Tuning an antibody Fv against a Halogranum glutathione S-transferase domain

The target, the N-terminal domain of Halogranum glutathione S-transferase: MSDDEPTITLYRLQACPYCERVVRKLQECDVDYRSRFVEPMHSDRNVVKRISGKRSVPAIEDHSTGVTMSESANIVDYLEKTYGGAA

The starting antibody Fv: VH: QVQLVQSGGGVVQPRRSLRLSCAASGFTFSDASMHWVRQAPGKGLEWVAVIRLDGSKKYYADSVKGRFTVSRDNSKNTLYLQMNSLRAEDTSVYYCAREQYIESWSGRVKRFFDTWGQGTLVTVSS VL: QPVLTQPPSASGSPGQRVTISCSGSSSIIGRSSVNWYQQLPGTAPKLLIYSNNKRASGVPDRFSGSKSGTSASLAISGLQSEDEAVYYCAARDSIRRGVWVFGGGTKLTVL

Computed backbone of the complex, before any changes:
């Protein structure tokens, strides 16, 4: 199994519409990513809080740029600006 | 059941154009990246192009850049390949293919071509 | 341009085990998972193995895949006459987004 670092870690829940919008954008921009499914209880999401400053999902950690953020609209805009250009 | 049905092949002269179609059914077309892969007679498979979900992102093999255009009409569940400035070396069976993905147990996304069309022969000869 | 190298042919007798290799660069096989496709004579390719070692639906367990470093391998145990086909490895280019690379194909003959 390859242990190569993905470009992005997406912190998400299953069946989360906002998370799915980010997944769609990652696929459109051909970004190598890993999903990390977080605890269902909001209070138990310490990893997300440490990364983005909030326990809400979706949140991303971009391993190539060092950027972290939450809120699906912000993430979608960031992905388009950063990865949406011509290959 | 997932199905890709191709149409549009034929015999054309060099420097002419041809458009191939690939009609999809049995899945949500707009959720899948779609590819073209070709195979010259007696030769191996060569990846040609990909178009992502809403059609805004497209990538091409160097051998066809500037001459071929991939497109999709999500309202008609149809993938297209416009082939301009055709050359003899473009003679091939052209396959459309659906890219599928899964998340592995580690969360990494893995991609593969799970469904292929039946193939369409394009012959470029003078 | 990245290349995936396969032997052009392989052969075995019924019941034997055959292995088909696929080698490439670190930017292709080293960083990307490898898929295998089977092409029976006169037909479209069909997914056989994905994610290095997972069998597609309906593929018998005598087909297996593996990857180590920049080399991948397809193994067919208990070889049968219906396995006579061309086998292609494929992987994404980790550098050029969207780009896929196929090996040259290995024509398997069952003796």
């Amino acid at each position: 199994m390859s242990d190569d670092e993905p470009t992005i870690t997406l912190y998400r829940l299953q069946a989360c519409p906002y998370c799915e919008r980010v997944v769609r954008k990652l696929q459109e921009c051909d970004v190598d990513y890993r999903s990390r499914f977080v605890e269902p209880m909001h209070s138990d999401r310490n990893v997300v809080k440490r990364i983005s400053g909030k326990r809400s999902v979706p949140a991303i950690e971009d391993h190539s740029t060092g950027v972290t953020m939450s809120e699906s609209a912000n993430i979608v805009d960031y992905l388009e600006k950063t990865y949406g250009g011509a290959a | 059941q997932v199905q890709l049905v191709q149409s549009g092949g034929g015999v054309v002269q060099p420097r002419r154009s041809l458009r191939l179609s690939c009609a999809a059914s049995g899945f949500t077309f707009s959720d899948a990246s779609m590819h073209w892969v070709r195979q010259a007679p007696g030769k191996g498979l060569e990846w040609v192009a990909v178009i992502r979900l809403d059609g805004s992102k497209k990538y091409y093999a160097d051998s066809v850049k500037g001459r071929f255009t991939v497109s999709r009409d999500n309202s008609k569940n149809t993938l297209y390949l416009q082939m301009n400035s055709l050359r003899a070396e473009d003679t091939s069976v052209y396959y459309c293919a659906r890219e599928q993905y899964i998340e592995s147990w580690s969360g990494r996304v893995k991609r593969f071509f799970d469904t292929w069309g039946q193939g369409t022969l394009v012959t470029v000869s003078s | 341009q990245p290349v995936l190298t396969q032997p052009p042919s392989a052969s075995g007798s019924p019941g034997q085990r055959v292995t088909i290799s696929c080698s490439g660069s670190s930017s292709i096989i080293g960083r990307s998972s490898v898929n295998w496709y089977q092409q029976l004579p006169g037909t479209a390719p069909k997914l056989l193995i994905y994610s290095n070692n997972k069998r597609a639906s309906g593929v018998p367990d005598r087909f297996s895949g593996s990857k180590s470093g920049t080399s991948a391998s397809l193994a067919i145990s208990g070889l049968q006459s219906e396995d006579e086909a061309v086998y292609y490895c494929a992987a994404r280019d980790s550098i050029r987004r969207g780009v896929w690379v196929f090996g040259g194909g290995t024509k398997l003959t069952v003796l």

The site ran from a helix bearing Arg24, Gln27 and Glu28, through an acidic loop (Asp30 to Asp32), into a strand (Tyr33 to Ser35), with both ends of the target chain nearby. Binder residues carry H: (heavy) or L: (light) and are numbered sequentially along each chain; target residues have no prefix. All structures and changes in binding were predicted, not measured. Each step was compared with the best design so far, called the working design.

Step 1. H:S106G + L:R92Q changed a serine that grazed Arg34 and an arginine salt-bridged to Asp30. The pair was predicted to disfavor binding and was dropped. No reliable pose emerged, though losing a positive charge beside Asp30 was a plausible cause.

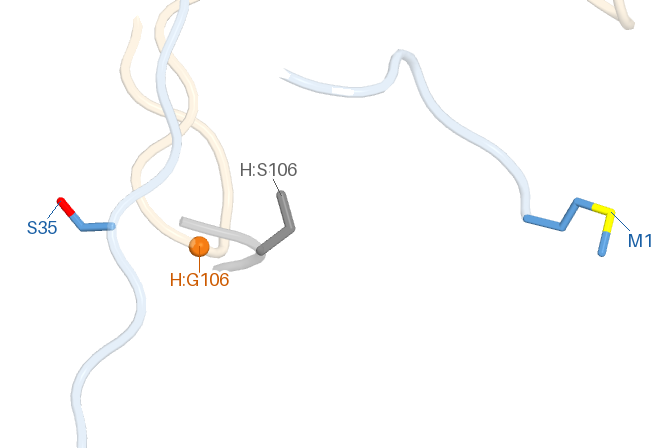
H:S106G near Met1 and Ser35, with the old side chain gray, the new one orange and target residues blue. Only one of the repeated predictions is pictured each time, with dashes for its possible hydrogen bonds; only those that persist from model to model count as bonds in the text.

Step 2. H:R52K + H:Y101Q replaced an arginine that lay against Glu28 and salt-bridged Asp30, and a tyrosine that packed against and hydrogen-bonded to Gln27. The predicted consequence was a large gain, and this became the working design. H:Lys52 kept the arginine's contacts, while H:Gln101 stayed against Gln27 and hydrogen-bonded to Tyr33. H:Leu53 also reached Gln27, and H:Glu103 paired with Arg12. The smaller side chains may have let the loops settle better, but neither swap could be credited alone.

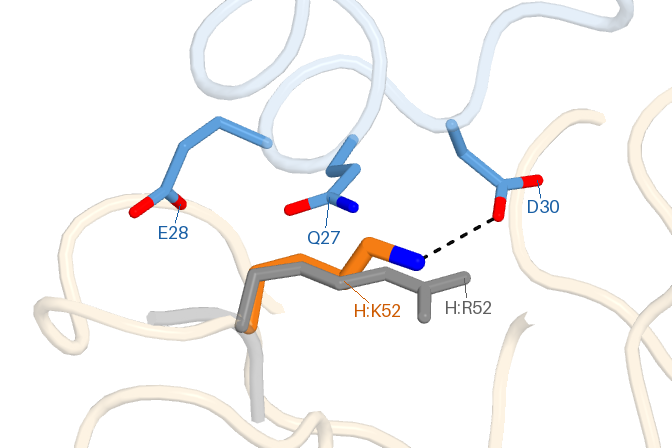
H:R52K beside Gln27, Glu28 and Asp30.

Step 3. H:L53A + L:R97L altered a leucine resting on Arg24, Gln27 and Glu28, and an arginine that lay on Tyr83 and hydrogen-bonded to the backbone of Cys29, Tyr83 and Gly85. The variant was modelled as a much weaker binder and set aside. Its pose was uncertain, but alanine offered less packing surface, and leucine had no side-chain hydrogen-bond donors.

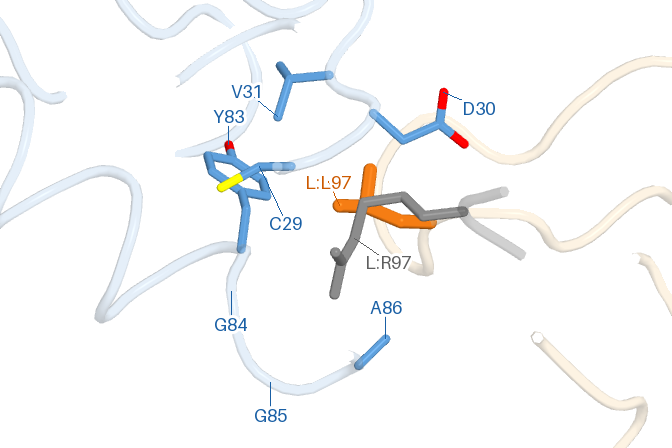
L:R97L among Cys29, Asp30, Tyr83 and Gly85.

Step 4. H:Y59F + H:R108W changed a tyrosine at the fringe of the interface and an arginine that bonded to the Asp4 backbone, touched Pro6 and salt-bridged Asp32, close to the like-charged Arg34. The pair was classed as roughly neutral for predicted affinity and was not kept. H:Phe59 met Asp30, and H:Trp108 covered Asp4, Pro6 and Arg34. Added packing and relief from repulsion perhaps offset the lost polar bonds.

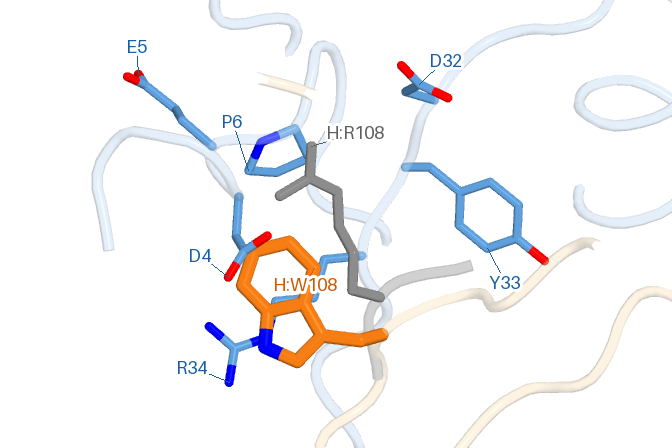
H:R108W near Asp4, Pro6, Asp32 and Arg34.

Step 5. H:V109L + H:R111L replaced a valine that packed on Tyr33 and paired with its backbone, and an arginine bonded to the Val31 backbone. Afterward the binder was expected to hold far more loosely, so the working design stood. H:Leu109 kept only the packing, H:Leu111 made no lasting contact, and H:Gln101 lost its bond to Tyr33. The loop had probably lost its polar hold on the strand's edge.

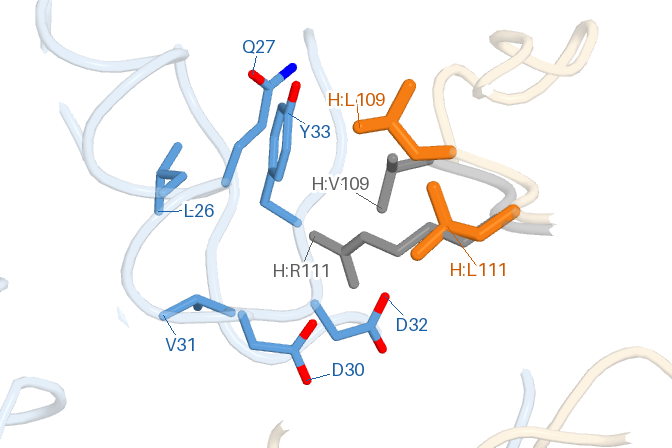
H:V109L + H:R111L beside Asp30, Val31, Asp32 and Tyr33.

Step 6. H:S30D + L:G30L changed a serine that brushed Arg24 and a glycine with no steady contact. Together they appeared binding-neutral in the model and were left behind. H:Asp30 gained a salt bridge and a backbone hydrogen bond to Arg24, while L:Leu30 only grazed Asp4. The new charge pair may have added little because H:Asp31 already engaged Arg24.

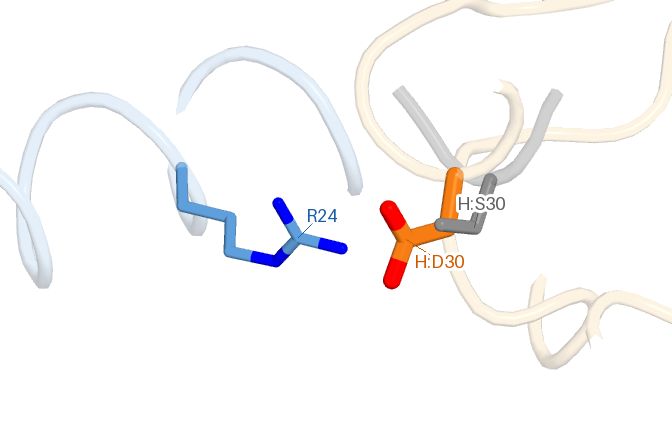
H:S30D next to Arg24.

Step 7. H:L53N + H:G107L replaced the leucine on the target helix and a glycine whose backbone paired with Ser35. The computed result was a large loss, and both were discarded. No dependable pose was obtained. Asparagine may have packed poorly on the helix, or leucine may have crowded the close approach to the strand.

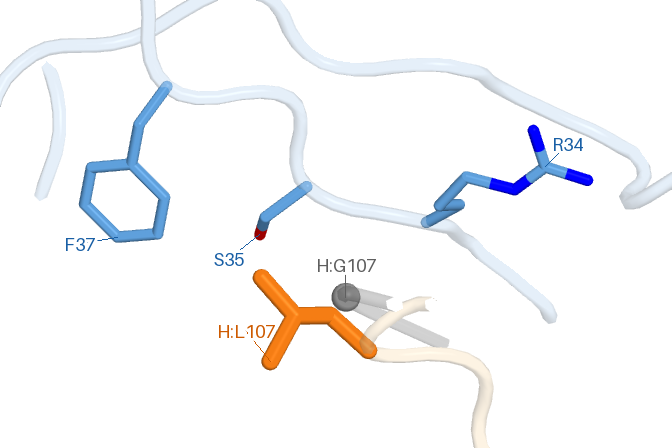
H:G107L near Arg34, Ser35 and Phe37.

Step 8. H:D54V + L:R97K changed an aspartate that made a backbone hydrogen bond to Glu28 despite their like charges, and the arginine bonded to Cys29, Tyr83 and Gly85. This variant was predicted to be much the weaker binder and was dropped. H:Val54 merely leaned on Glu28, and L:Lys97 contacted Asp30 instead of the arginine's partners. Charge alone seemed unable to replace a guanidinium group, which can bridge several backbone oxygens, although the heavy-chain swap may have contributed.

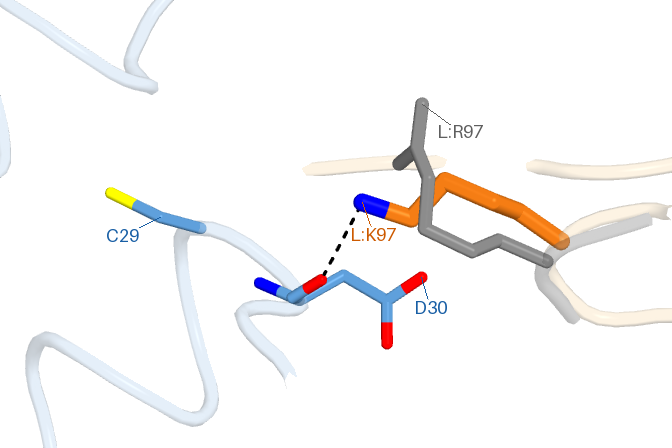
L:R97K near Cys29 and Asp30, with the old binder laid onto the new pose.

Step 9. H:L53S + H:D54N altered the neighboring leucine and aspartate facing Glu28. The pair was classed as strongly reducing predicted affinity and was not kept. H:Ser53 lost steady contact, H:Asn54 scarcely reached Glu28, and the salt bridge from H:Asp31 to Arg24 disappeared. Any benefit from removing the charge repulsion was apparently outweighed by a looser hold on the helix.

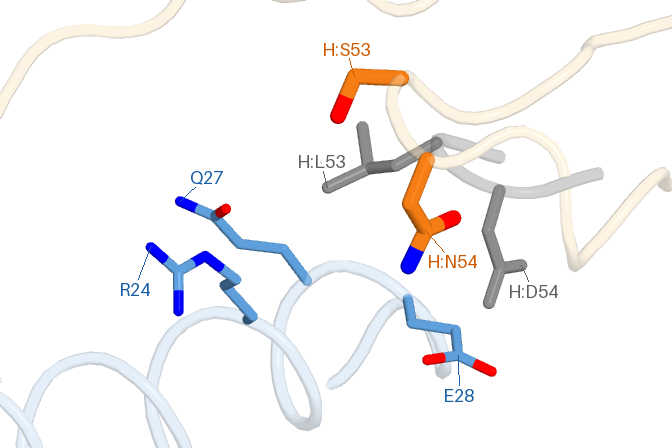
H:L53S + H:D54N facing Arg24, Gln27 and Glu28.

Step 10. H:K57R + H:R111Q replaced a lysine that salt-bridged Glu80 and touched Gly84, and the arginine bonded to Val31. Much looser binding was expected, and the working design stayed. H:Arg57 kept the salt bridge and added contacts with Cys29 and the Gly84 backbone. H:Gln111 lost hold of the target, and the heavy-chain bonds from H:Gln101 to Tyr33 and H:Glu103 to Arg12 vanished. As in step 5, suspicion fell on losing H:Arg111.

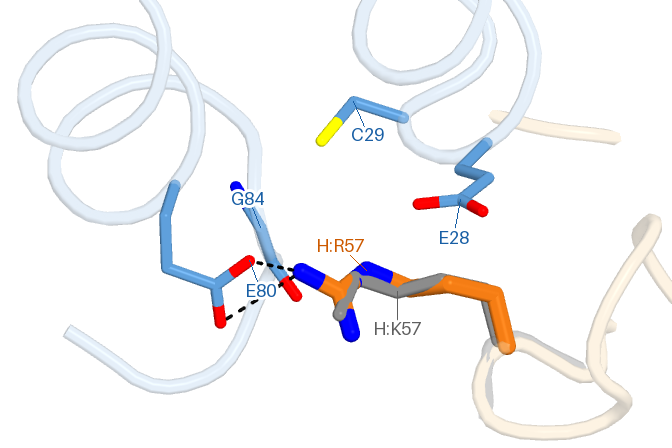
H:K57R among Glu28, Cys29, Glu80 and Gly84.

Step 11. H:Y59R + L:R92K changed the fringe tyrosine and the arginine that held Asp30 by both side chain and backbone. The pair was predicted to favor binding and entered the working design. H:Arg59 rested on Ala86, L:Lys92 retained the salt bridge, and H:Asp31 gained a backbone hydrogen bond to Gln27. Unlike the glutamine of step 1, lysine preserved the charge, while the long arginine may have suited the target's C-terminal tail. Their separate shares were unknown.

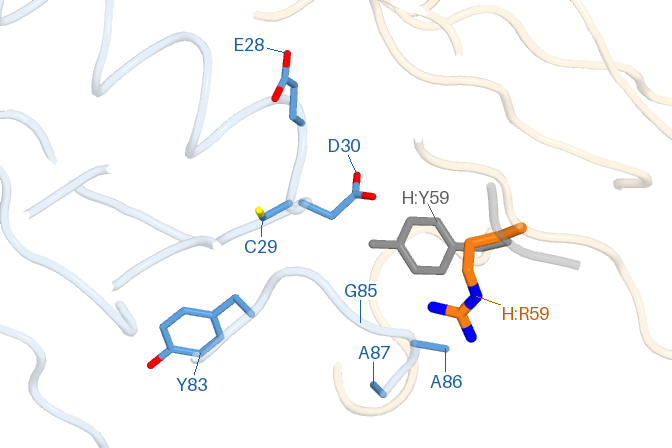
H:Y59R near Asp30, Tyr83, Gly85 and Ala86.

Step 12. H:D31G + H:R111K replaced the aspartate that engaged Arg24 and Gln27, and the arginine that lay on Asp30 and bonded to Val31. The modelled consequence was a large loss, so neither was retained. H:Gly31 made no stable contact, and H:Leu53 slipped off Gln27 and Glu28. H:Lys111 salt-bridged Asp30 but lacked the backbone bond. The new charge pair seemingly could not repay losses at both helix and loop.

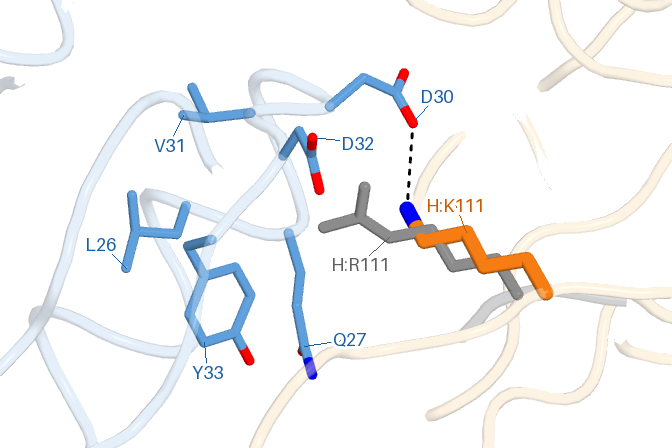
H:R111K beside Asp30, Val31 and Asp32.

Step 13. H:I102T + H:S104D changed two residues of the third heavy-chain loop, neither in steady contact with the target. The variant was computed to be the stronger binder and became the working design. The new residues also stayed clear of the target, although H:Ser106 gained a backbone bond to Arg34 and H:Arg59 bonded to the Gly85 backbone. Direct contacts did not explain the gain; an effect on loop shape was possible.

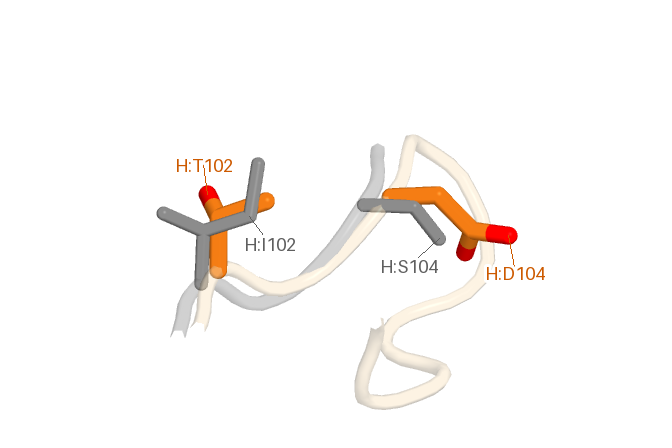
H:I102T + H:S104D, with no target residue close enough to be drawn.

Step 14. H:L53S + L:R96D replaced the helix-packing leucine and an arginine that skimmed Ala87. Predicted affinity fell sharply, and the pair was dropped. L:Asp96 packed against Ala87, but H:Ser53 again lost contact, and H:Asp31 released Arg24 and Gln27. The echo of step 9 suggested that the leucine braced this whole patch.

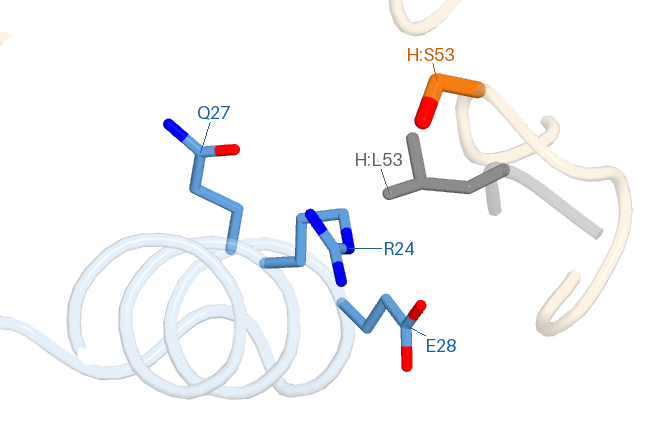
H:L53S opposite Arg24, Gln27 and Glu28.

Step 15. H:R108Q + L:R97M changed the arginine paired with Asp32 and the arginine bonded to Cys29, Tyr83 and Gly85. The binder was then expected to hold far more loosely, and the working design remained. H:Gln108 kept only packing against Asp4 and Pro6, while L:Met97 made glancing contacts. Since step 4 had tolerated tryptophan at H:108, the loss of L:Arg97 seemed the likelier cause, though glutamine was not cleared.

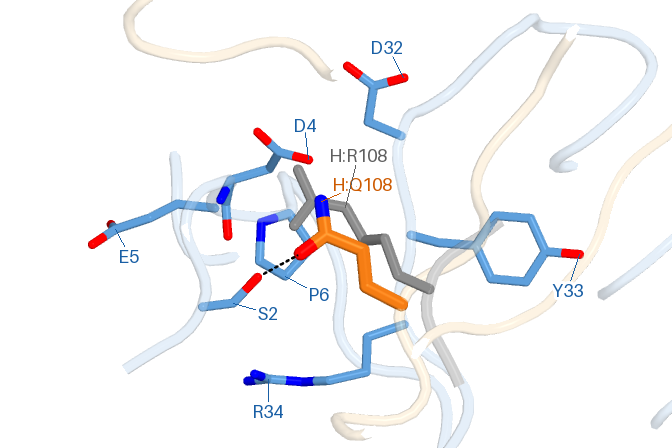
H:R108Q near Asp4, Pro6, Asp32 and Arg34.

The best design came from step 13 and carried H:R52K + H:Y59R + H:Y101Q + H:I102T + H:S104D + L:R92K. It had a confidently modelled interface and was predicted to bind far better than the start.

Its sequence: VH: QVQLVQSGGGVVQPRRSLRLSCAASGFTFSDASMHWVRQAPGKGLEWVAVIKLDGSKKRYADSVKGRFTVSRDNSKNTLYLQMNSLRAEDTSVYYCAREQQTEDWSGRVKRFFDTWGQGTLVTVSS VL: QPVLTQPPSASGSPGQRVTISCSGSSSIIGRSSVNWYQQLPGTAPKLLIYSNNKRASGVPDRFSGSKSGTSASLAISGLQSEDEAVYYCAAKDSIRRGVWVFGGGTKLTVL

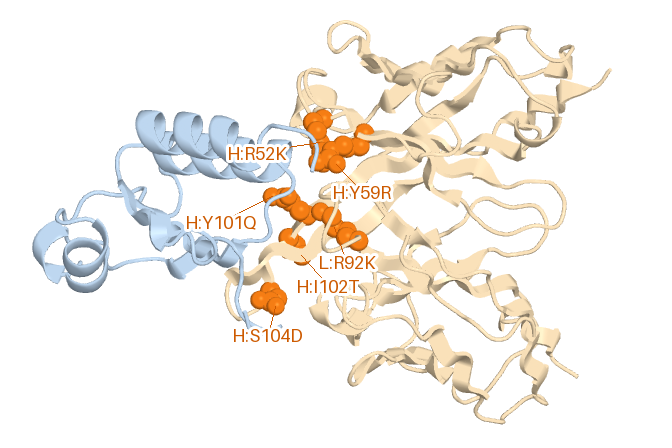
The final complex, with the target pale blue, the binder pale orange and side chains that differ from the start as orange spheres.

For this target, the predictions favored positive charge around Asp30, where lysine served at H:52 and L:92, and opposite Glu80 at H:57. They favored arginine where backbone oxygens needed donors: L:97 for Cys29, Tyr83 and Gly85, H:111 for Val31, and perhaps H:59 for Gly85. On the helix they favored leucine at H:53, flanked by aspartates at H:31 and H:54. Along the strand, the best design used H:Gly107 and H:Val109 for backbone pairing, H:Gln101 for Tyr33 and H:Glu103 for Arg12 and Ser35, with polar residues at H:102 and H:104 away from the target.

The changes to avoid were a smaller or polar residue at H:53 and any tested replacement of L:Arg97 or H:Arg111, even lysine. Because swaps always came in pairs, these preferences were inferences from recurring patterns, not isolated effects.